Q: The target is the ascorbate-specific IIB component of a Bacillaceae PTS system: MNKKPEILMVCGAGLGSSFACEMNVEDVLKEQNMEAKLSHCDISTASSTPADVIVTGANFESQFKQYDIQIPIIYLQRMVDKNEIRDKLLPELEKL

The starting antibody Fv, numbered sequentially along each chain, is: VH: QVQLQQSDAELVKPGASVKISCKASGYTFTSYYMHWAKQKPEQGLEWIGYIHPKNGATKYNEKFKGKATLTADKSSSTAYMQLNSLTSEDSAVYFCKRTYPEHWGQGTTLTVSS VL: DIQMTQSPASLSVSVGETVTITCRASENVFDELAWYQQKQGKSPQLLVYAADVLYDGVPSRFSGSGSGTQYSLKINSLQSEDFGSYYCQHELDYPLTFGGGTRLEIK

The predicted pose of the binder on its target:
């Protein structure tokens, strides 16, 4: 069964960088002719939001470890870096 | 077209309450956070808080707790901000704003005058 | 709360000049920073987000830069429509505080 993966982009307030990340993820998926359900939220909402993978900034790693999150979390040095997104996200999507 | 249409300017007396509306159109109202900001000419912009219309979740700047109450009506796609116990310090322009992709309301001028 | 200190408070410049406005955060905001333009009597409009990403439809003469606690908005070859007020805002954590603003006036 091929189902659209659900990708959740997270930053502290769920605003500019998670939106930028979402746009870059969309571009990467388009390059690969892939589809996904994309959304973004703030960090406090992330643990209660259904998703197959979370994409976030490395600066939030310690905060994320305080939550009991069982799905893959991808930590980016820069959420606006399309090359980093391609390199880290695509392998995780291929496992799904 | 995404639009956020705010209610008209208000002139009110100290001690009163006012409820400012922000009617959304052109998008799915429940899918985006709605933020509110205050602007005084010499004090610039201040973030008041947000509401998520889907579930009514709110967050407030501590400075505005007790002053502002944010609500949303899904059936009318309208967000509301109530301001209580008004003083001259509450005289300002108030904006609603949808989260990214960003859209602002046109602003509602509140004048609190004896 | 994270304090945002914006400078200068006002600037008188001529069309064609290059302007730099700065914003200092009281702690690292990890590039979670937006710049807004506000024309007299209008609502703010987003120019830059995530410190250096230009919002769709914004002219390329605008650019953002910086990291950590120090951020800048640059306007190359100023146009007459660029006069107005400019604000930074961090988006790292609540409350989402603004800088004090910069009024850009025609000389």
């Amino acid at each position: 069964m091929n189902k659209k993966p659900e990708i959740l982009m997270v930053c502290g307030a769920g605003l500019g960088s998670s939106f930028a990340c979402e746009m870059n993820v969309e571009d990467v998926l388009k390059e690969q002719n892939m589809e996904a359900k994309l959304s973004h939220c703030d960090i406090s909402t992330a643990s209660s939001t259904p998703a197959d993978v979370i994409v976030t900034g490395a600066n939030f790693e310690s905060q994320f470890k305080q939550y009991d999150i069982q799905i893959p979390i991808i930590y980016l040095q820069r959420m606006v870096d399309k090359n980093e997104i391609r390199d880290k996200l695509l392998p995780e999507l291929e496992k799904l | 077209q995404v639009q956020l249409q705010q209610s008209d300017a208000e002139l009110v007396k100290p001690g009163a309450s006012v409820k400012i509306s922000c009617k959304a159109s052109g998008y799915t109202f429940t899918s985006y956070y709605m933020h509110w900001a205050k602007q005084k000419p010499e004090q610039g912009l201040e973030w008041i808080g947000y509401i998520h219309p889907k579930n009514g979740a709110t967050k407030y700047n501590e400075k505005f707790k007790g002053k502002a109450t944010l609500t949303a009506d899904k059936s009318s796609s309208t967000a509301y901000m109530q301001l209580n116990s008004l003083t001259s310090e509450d005289s300002a322009v108030y904006f609603c704003k949808r989260t990214y992709p960003e859209h602002w309301g046109q602003g509602t001028t509140l004048t609190v005058s004896s | 709360d994270i304090q945002m200190t914006q400078s200068p408070a006002s600037l008188s410049v001529s069309v064609g000049e290059t302007v730099t406005i700065t914003c200092r955060a009281s702690e690292n905001v990890f590039d979670e920073l937006a710049w807004y333009q506000q024309k007299q009597g209008k609502s703010p409009q987003l120019l830059v987000y995530a410190a250096d990403v230009l919002y769709d439809g914004v002219p390329s003469r605008f650019s953002g830069s910086g990291s950590g606690t120090q951020y800048s908005l640059k306007i190359n070859s100023l146009q007459s429509e660029d006069f107005g007020s400019y604000y930074c805002q961090h988006e790292l954590d609540y409350p989402l505080t603004f800088g004090g603003g910069t009024r850009l006036e025609i000389k």

A: All structures and binding effects described here are computed predictions, not laboratory measurements.

Q: With heavy-chain Y to N at position 50 and Y to V at position 100, is the mutant a weaker or stronger partner?

A: Neither, the prediction suggests, so the starting design remains the incumbent. In CDR-H3, valine keeps tyrosine's packing against target L15 and F19 but loses G16, so a smaller hydrophobic residue may suffice. CDR-H2 position 50 gives up only a marginal contact with target D42.

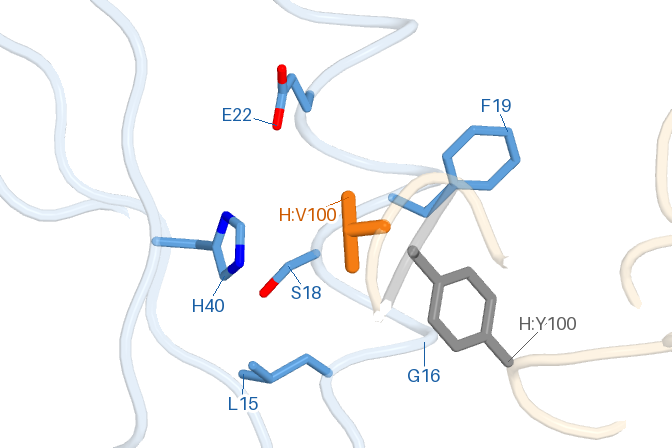
Heavy-chain Y to V at position 100 near target L15, G16 and F19, with the old side chain gray, the new orange and target residues blue. Each close-up shows one of several predicted models, with close polar atoms joined by dashes; the text counts only contacts that most of the models share.

Q: Do heavy-chain T to L at position 99 and P to Y at position 101 reduce affinity?

A: Yes, predicted affinity falls. The original CDR-H3 residues rest against target L15 and F19, respectively. Larger replacements may crowd or reshape the loop, but the mutant cannot be placed reliably.

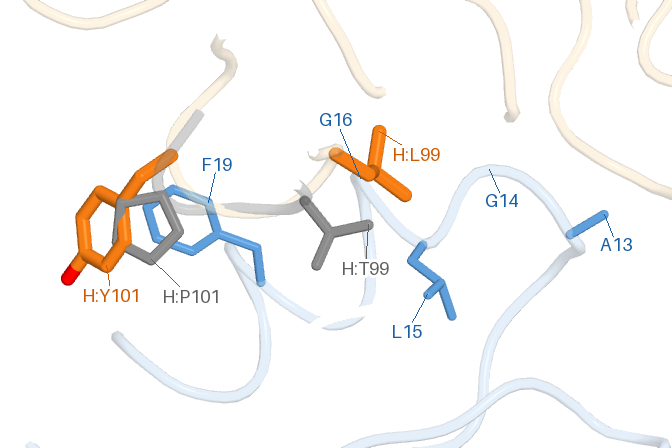
Heavy-chain T to L at position 99 and P to Y at position 101, near target L15 and F19.

Q: After heavy-chain Y to N at position 100 and light-chain F to I at position 30, does the antibody bind more or less avidly?

A: Less avidly, as modelled, and its placement is uncertain. Polar asparagine may poorly suit target L15 and F19, but the CDR-L1 ring against target N59 also disappears, so either mutation could be responsible.

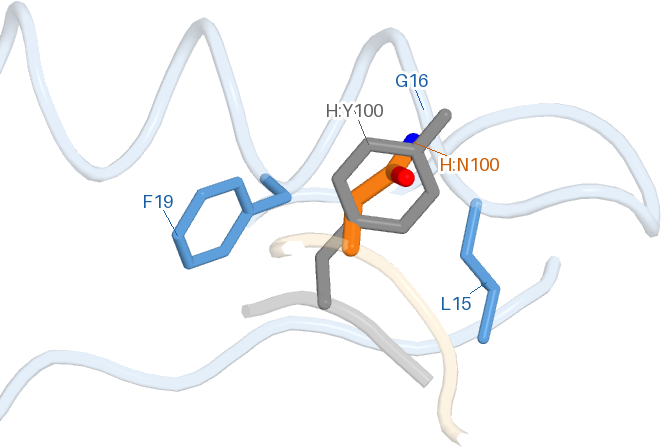
Heavy-chain Y to N at position 100, near target L15, G16 and F19.

Q: Do light-chain F to Y at position 30 and D to E at position 52 bring stronger binding?

A: Yes, stronger binding is predicted, and this becomes the incumbent. Light-chain Y30 still meets target N59. In CDR-L2, the longer glutamate keeps the salt bridge to target R78 and also reaches V80. That reach may help, although light-chain Y94 loses its hydrogen bond to target D42.

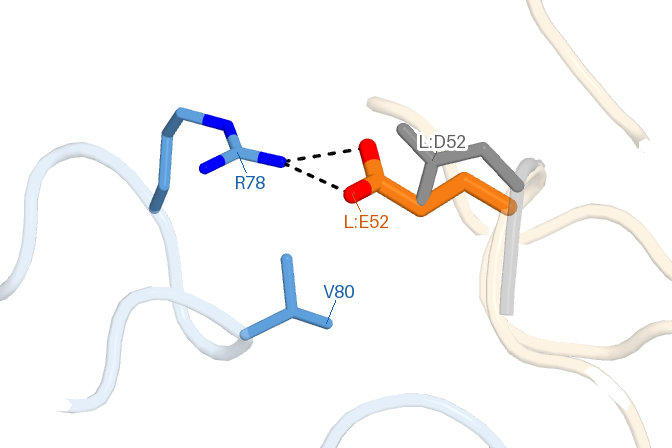
Light-chain D to E at position 52, near target R78 and V80.

Q: What affinity change is expected from heavy-chain H to D at position 52?

A: None to speak of is predicted, so the incumbent stays. Neither CDR-H2 residue consistently touches the target. The hydrogen bond from light-chain Y94 to target D42 returns without evident benefit.

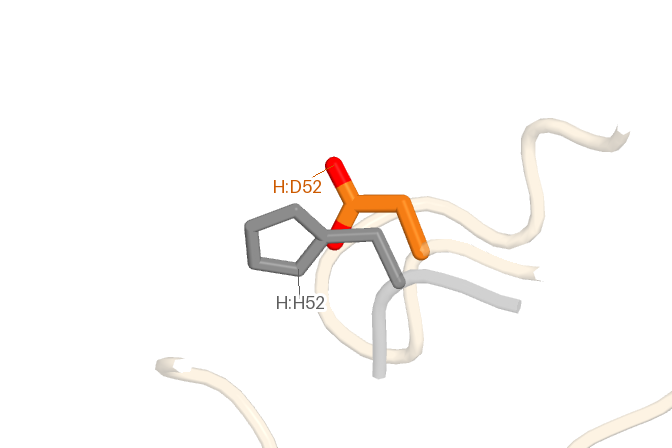
Heavy-chain H to D at position 52, with no target residue close enough to draw.

Q: Do heavy-chain Y to L at position 33 and light-chain E to D at position 91 make a weaker or stronger partner?

A: Far weaker, by prediction, with no dependable bound arrangement. Heavy-chain Y33 only grazes target D42 and T45, whereas light-chain E91 in CDR-L3 hydrogen-bonds to the target backbone at A13, G14 and G16. Shorter aspartate might not reach G16, though neither mutation is isolated.

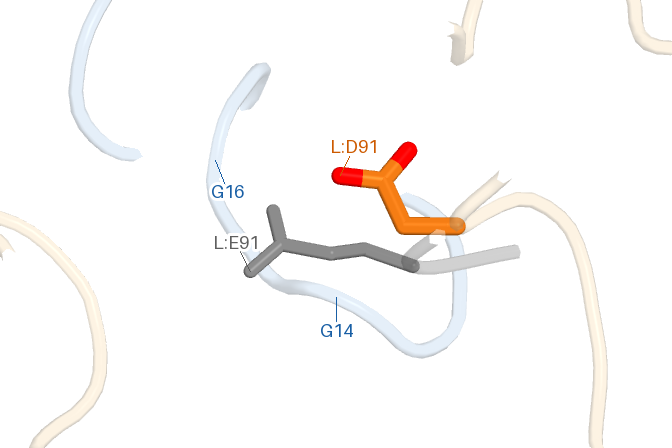
Light-chain E to D at position 91, near target G14 and G16.

Q: Do light-chain Y to H at position 49 and E to W at position 52 reduce affinity?

A: Yes, computed affinity decreases, and the antibody shifts. Framework position 49 trades target G16, F19 and A20 for V80. Uncharged tryptophan forfeits the salt bridge to target R78 and finds no lasting contact.

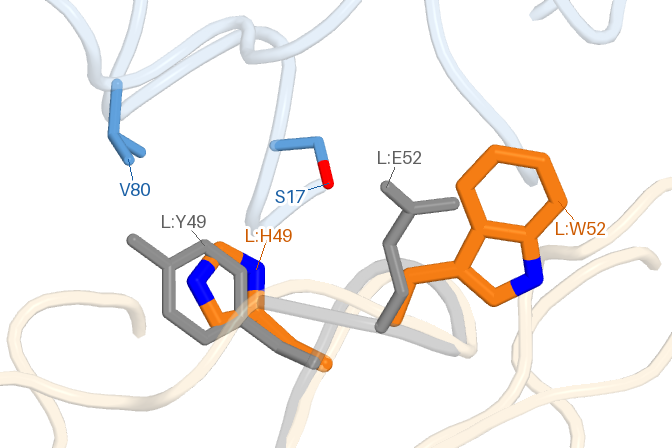
Light-chain Y to H at position 49 and E to W at position 52, near target S17 and V80, with the old binder overlaid on the new pose.

Q: After light-chain Y to T at position 30 and Y to A at position 49, is binding more or less avid?

A: Less avid, in the prediction. Threonine scarcely reaches target N59, while alanine keeps target G16 but loses F19 and A20. Removing both rings probably sacrifices useful packing.

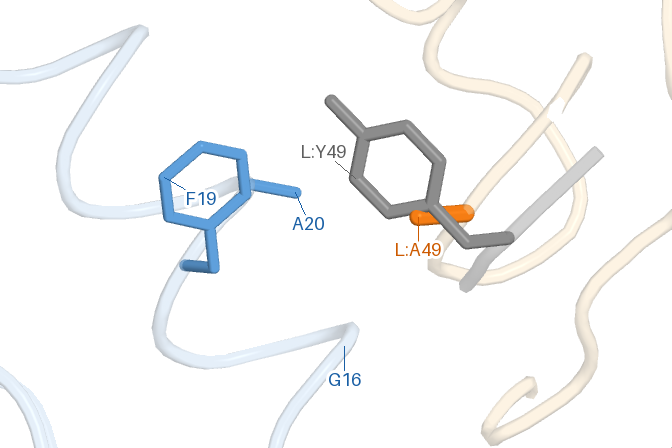
Light-chain Y to A at position 49, near target G16, F19 and A20.

Q: Do heavy-chain T to S at position 99 and light-chain D to H at position 31 strengthen binding?

A: Yes, modelled binding strengthens, and both join the incumbent. Light-chain D31, by now only brushing target S17, becomes a histidine that packs against and hydrogen-bonds to target R78. Serine loosens contact with target L15, while heavy-chain Y100 gains target G14. Either mutation could contribute.

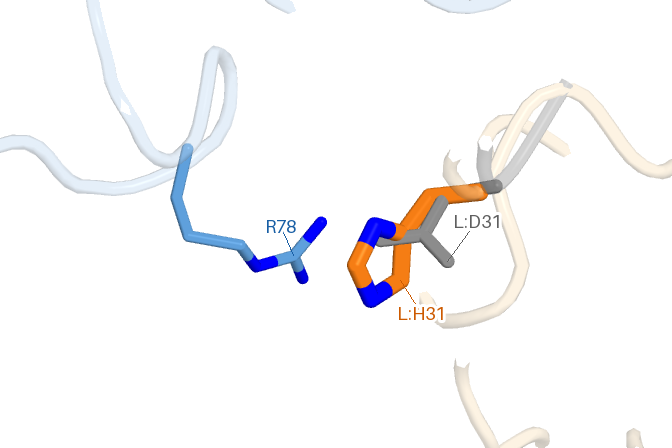
Light-chain D to H at position 31, near target R78.

Q: What affinity change is expected from heavy-chain Y to F at position 100?

A: A large predicted decrease. Without its hydroxyl, the ring keeps target G16 and F19 but loses G14 and L15. The antibody shifts, and light-chain E32 and E91 lose hydrogen bonds to the target backbone at G12 and G16.

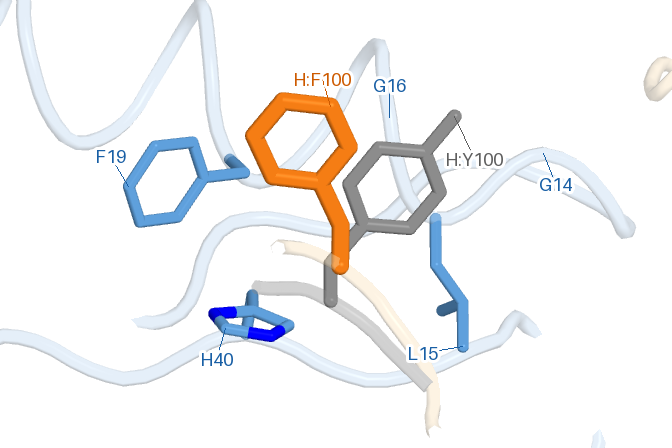
Heavy-chain Y to F at position 100, near target G14, L15, G16 and F19.

Q: Does light-chain Y to L at position 94 make a weaker or stronger partner?

A: Stronger, as computed, making this the incumbent. Leucine preserves this CDR-L3 contact with target A13. Light-chain L96 gains target G14, although heavy-chain Y33 loses target L15. The smaller side chain may let the loop settle closer.

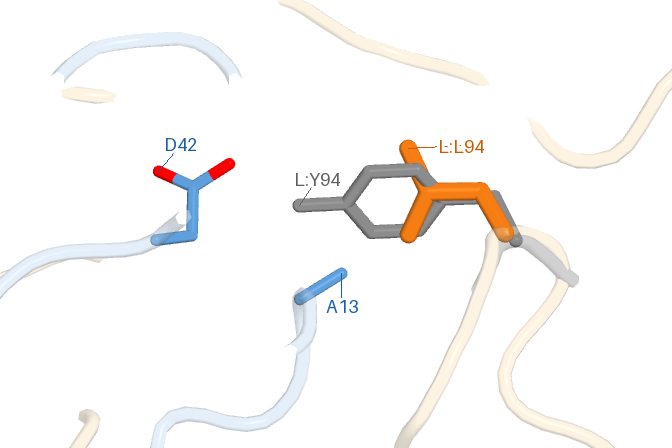
Light-chain Y to L at position 94, near target A13 and D42.

Q: On this incumbent, does heavy-chain Y to F at position 100 reduce affinity?

A: Yes, predicted affinity drops sharply. Again the ring leaves target L15, and light-chain E91 loses its hydrogen bond to target G16.

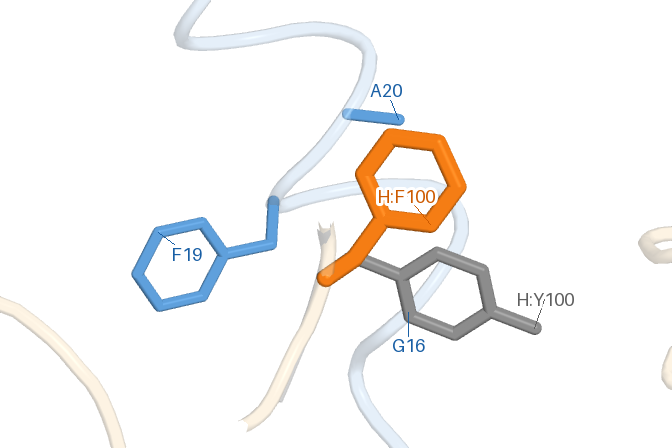
Heavy-chain Y to F at position 100, near target G16, F19 and A20, with the old binder overlaid on the new pose.

Q: After light-chain E to D at position 52 and L to S at position 92, is binding more or less avid?

A: Predicted binding looks unchanged, so neither is kept. Aspartate retains the salt bridge to target R78 but loses V80. Position 92 swaps a backbone hydrogen bond with target A13 for one with N59. As the antibody shifts, new heavy-chain contacts with target A13 and G14 may compensate.

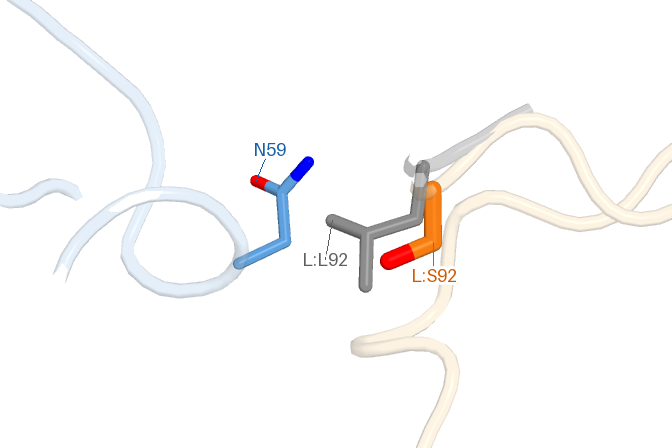
Light-chain L to S at position 92, near target N59, with the old binder overlaid on the new pose.

Q: Do heavy-chain Y to F at position 100 and light-chain D to H at position 93 strengthen binding?

A: No, modelled binding weakens greatly. Phenylalanine exchanges target L15 for A20, while light-chain position 93 skims target A13 either way. The earlier single mutants implicate phenylalanine.

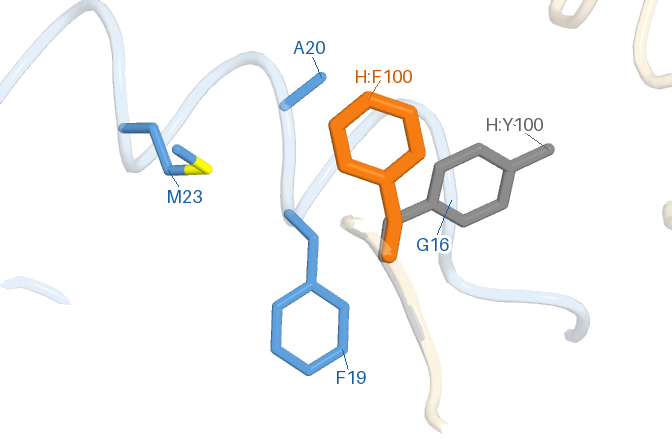
Heavy-chain Y to F at position 100, near target G16, F19 and A20, with the old binder overlaid on the new pose.

Q: What affinity change is expected from light-chain Y to N at position 30 and L to Q at position 92?

A: A steep computed decrease. Both new residues contact target N59, but position 92 loses its backbone pairing with target A13, and light-chain E32 loses target C11 and G12. New polar contacts apparently cannot make up the loss.

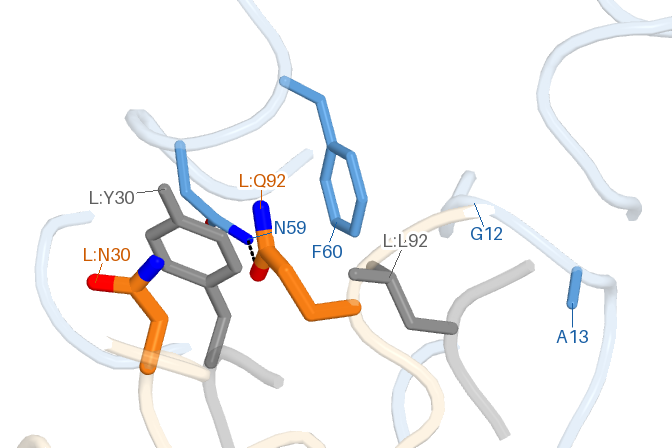
Light-chain Y to N at position 30 and L to Q at position 92, near target A13, N59 and F60.

Q: Do heavy-chain M to I at position 34 and Y to F at position 100 make a weaker or stronger partner?

A: Much weaker, by prediction. CDR-H1 position 34 has no stable target contact either way. Phenylalanine keeps target L15 this time, so losing that contact cannot be the whole explanation. Light-chain E91 again loses its bond to target G16.

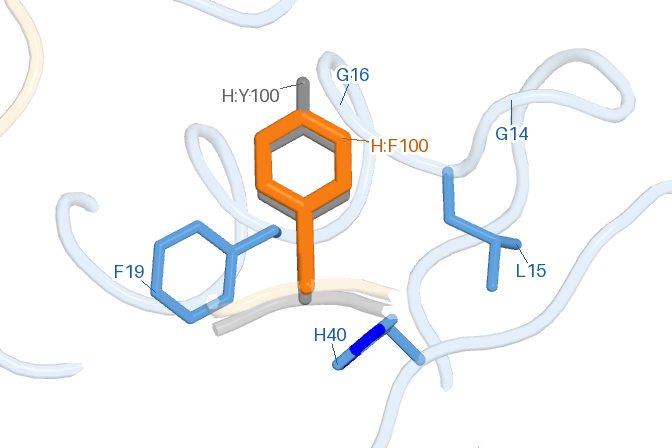
Heavy-chain Y to F at position 100, near target G14, L15, G16 and F19.

Q: Do heavy-chain M to I at position 34 and light-chain D to H at position 93 reduce affinity?

A: No, predicted affinity holds steady, and the incumbent stays. Neither position engages the target much, before or after. This further implicates heavy-chain F100 in their earlier pairings.

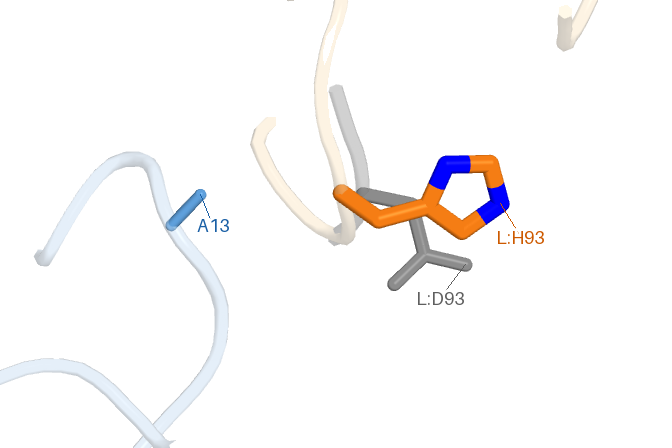
Light-chain D to H at position 93, near target A13.

Q: After light-chain L to S at position 92 and D to H at position 93, is binding more or less avid?

A: Less avid, as modelled. Both hydrogen-bond to target N59 in a shifted complex, but the backbone pairing with target A13 goes, and light-chain E32 loses target C11 and G12. The earlier serine mutant tolerates those losses, so the contacts do not fully explain this result.

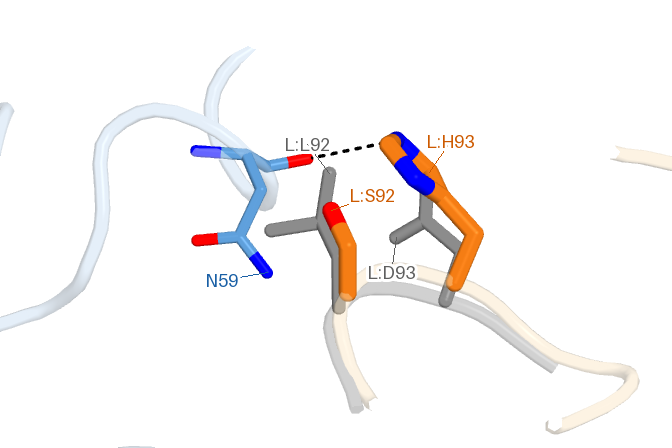
Light-chain L to S at position 92 and D to H at position 93, near target N59, with the old binder overlaid on the new pose.

Q: Which design is best overall?

A: The one carrying heavy-chain S99 and light-chain Y30, H31, E52 and L94. It is predicted to bind far better than the start, with moderate confidence in its interface: VH: QVQLQQSDAELVKPGASVKISCKASGYTFTSYYMHWAKQKPEQGLEWIGYIHPKNGATKYNEKFKGKATLTADKSSSTAYMQLNSLTSEDSAVYFCKRSYPEHWGQGTTLTVSS VL: DIQMTQSPASLSVSVGETVTITCRASENVYHELAWYQQKQGKSPQLLVYAAEVLYDGVPSRFSGSGSGTQYSLKINSLQSEDFGSYYCQHELDLPLTFGGGTRLEIK

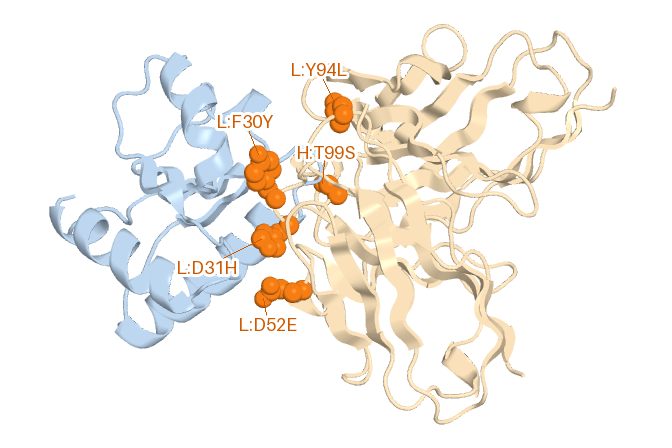
The final complex, target pale blue and binder pale orange, with side chains that differ from the start as orange spheres.

Q: What does this target want from a binder?

A: The predictions favor hydrophobic cover over target L15, F19 and A20, supplied by heavy-chain Y100 and P101 and light-chain Y49. Along the target backbone from G12 to G16, they favor hydrogen bonds from light-chain E32, E91 and the L92 backbone, with leucines at 94 and 96 alongside. Light-chain H31 and acidic E52 suit target R78, and an aromatic at light-chain 30 suits target N59, though that evidence comes from paired mutations.

They argue against enlarging heavy-chain 99 and 101 together, or giving up the light-chain tyrosines at 30 and 49. Above all, they disfavor phenylalanine at heavy-chain 100. Valine is tolerated there in an early double mutant, so a simple need for the hydroxyl does not explain why.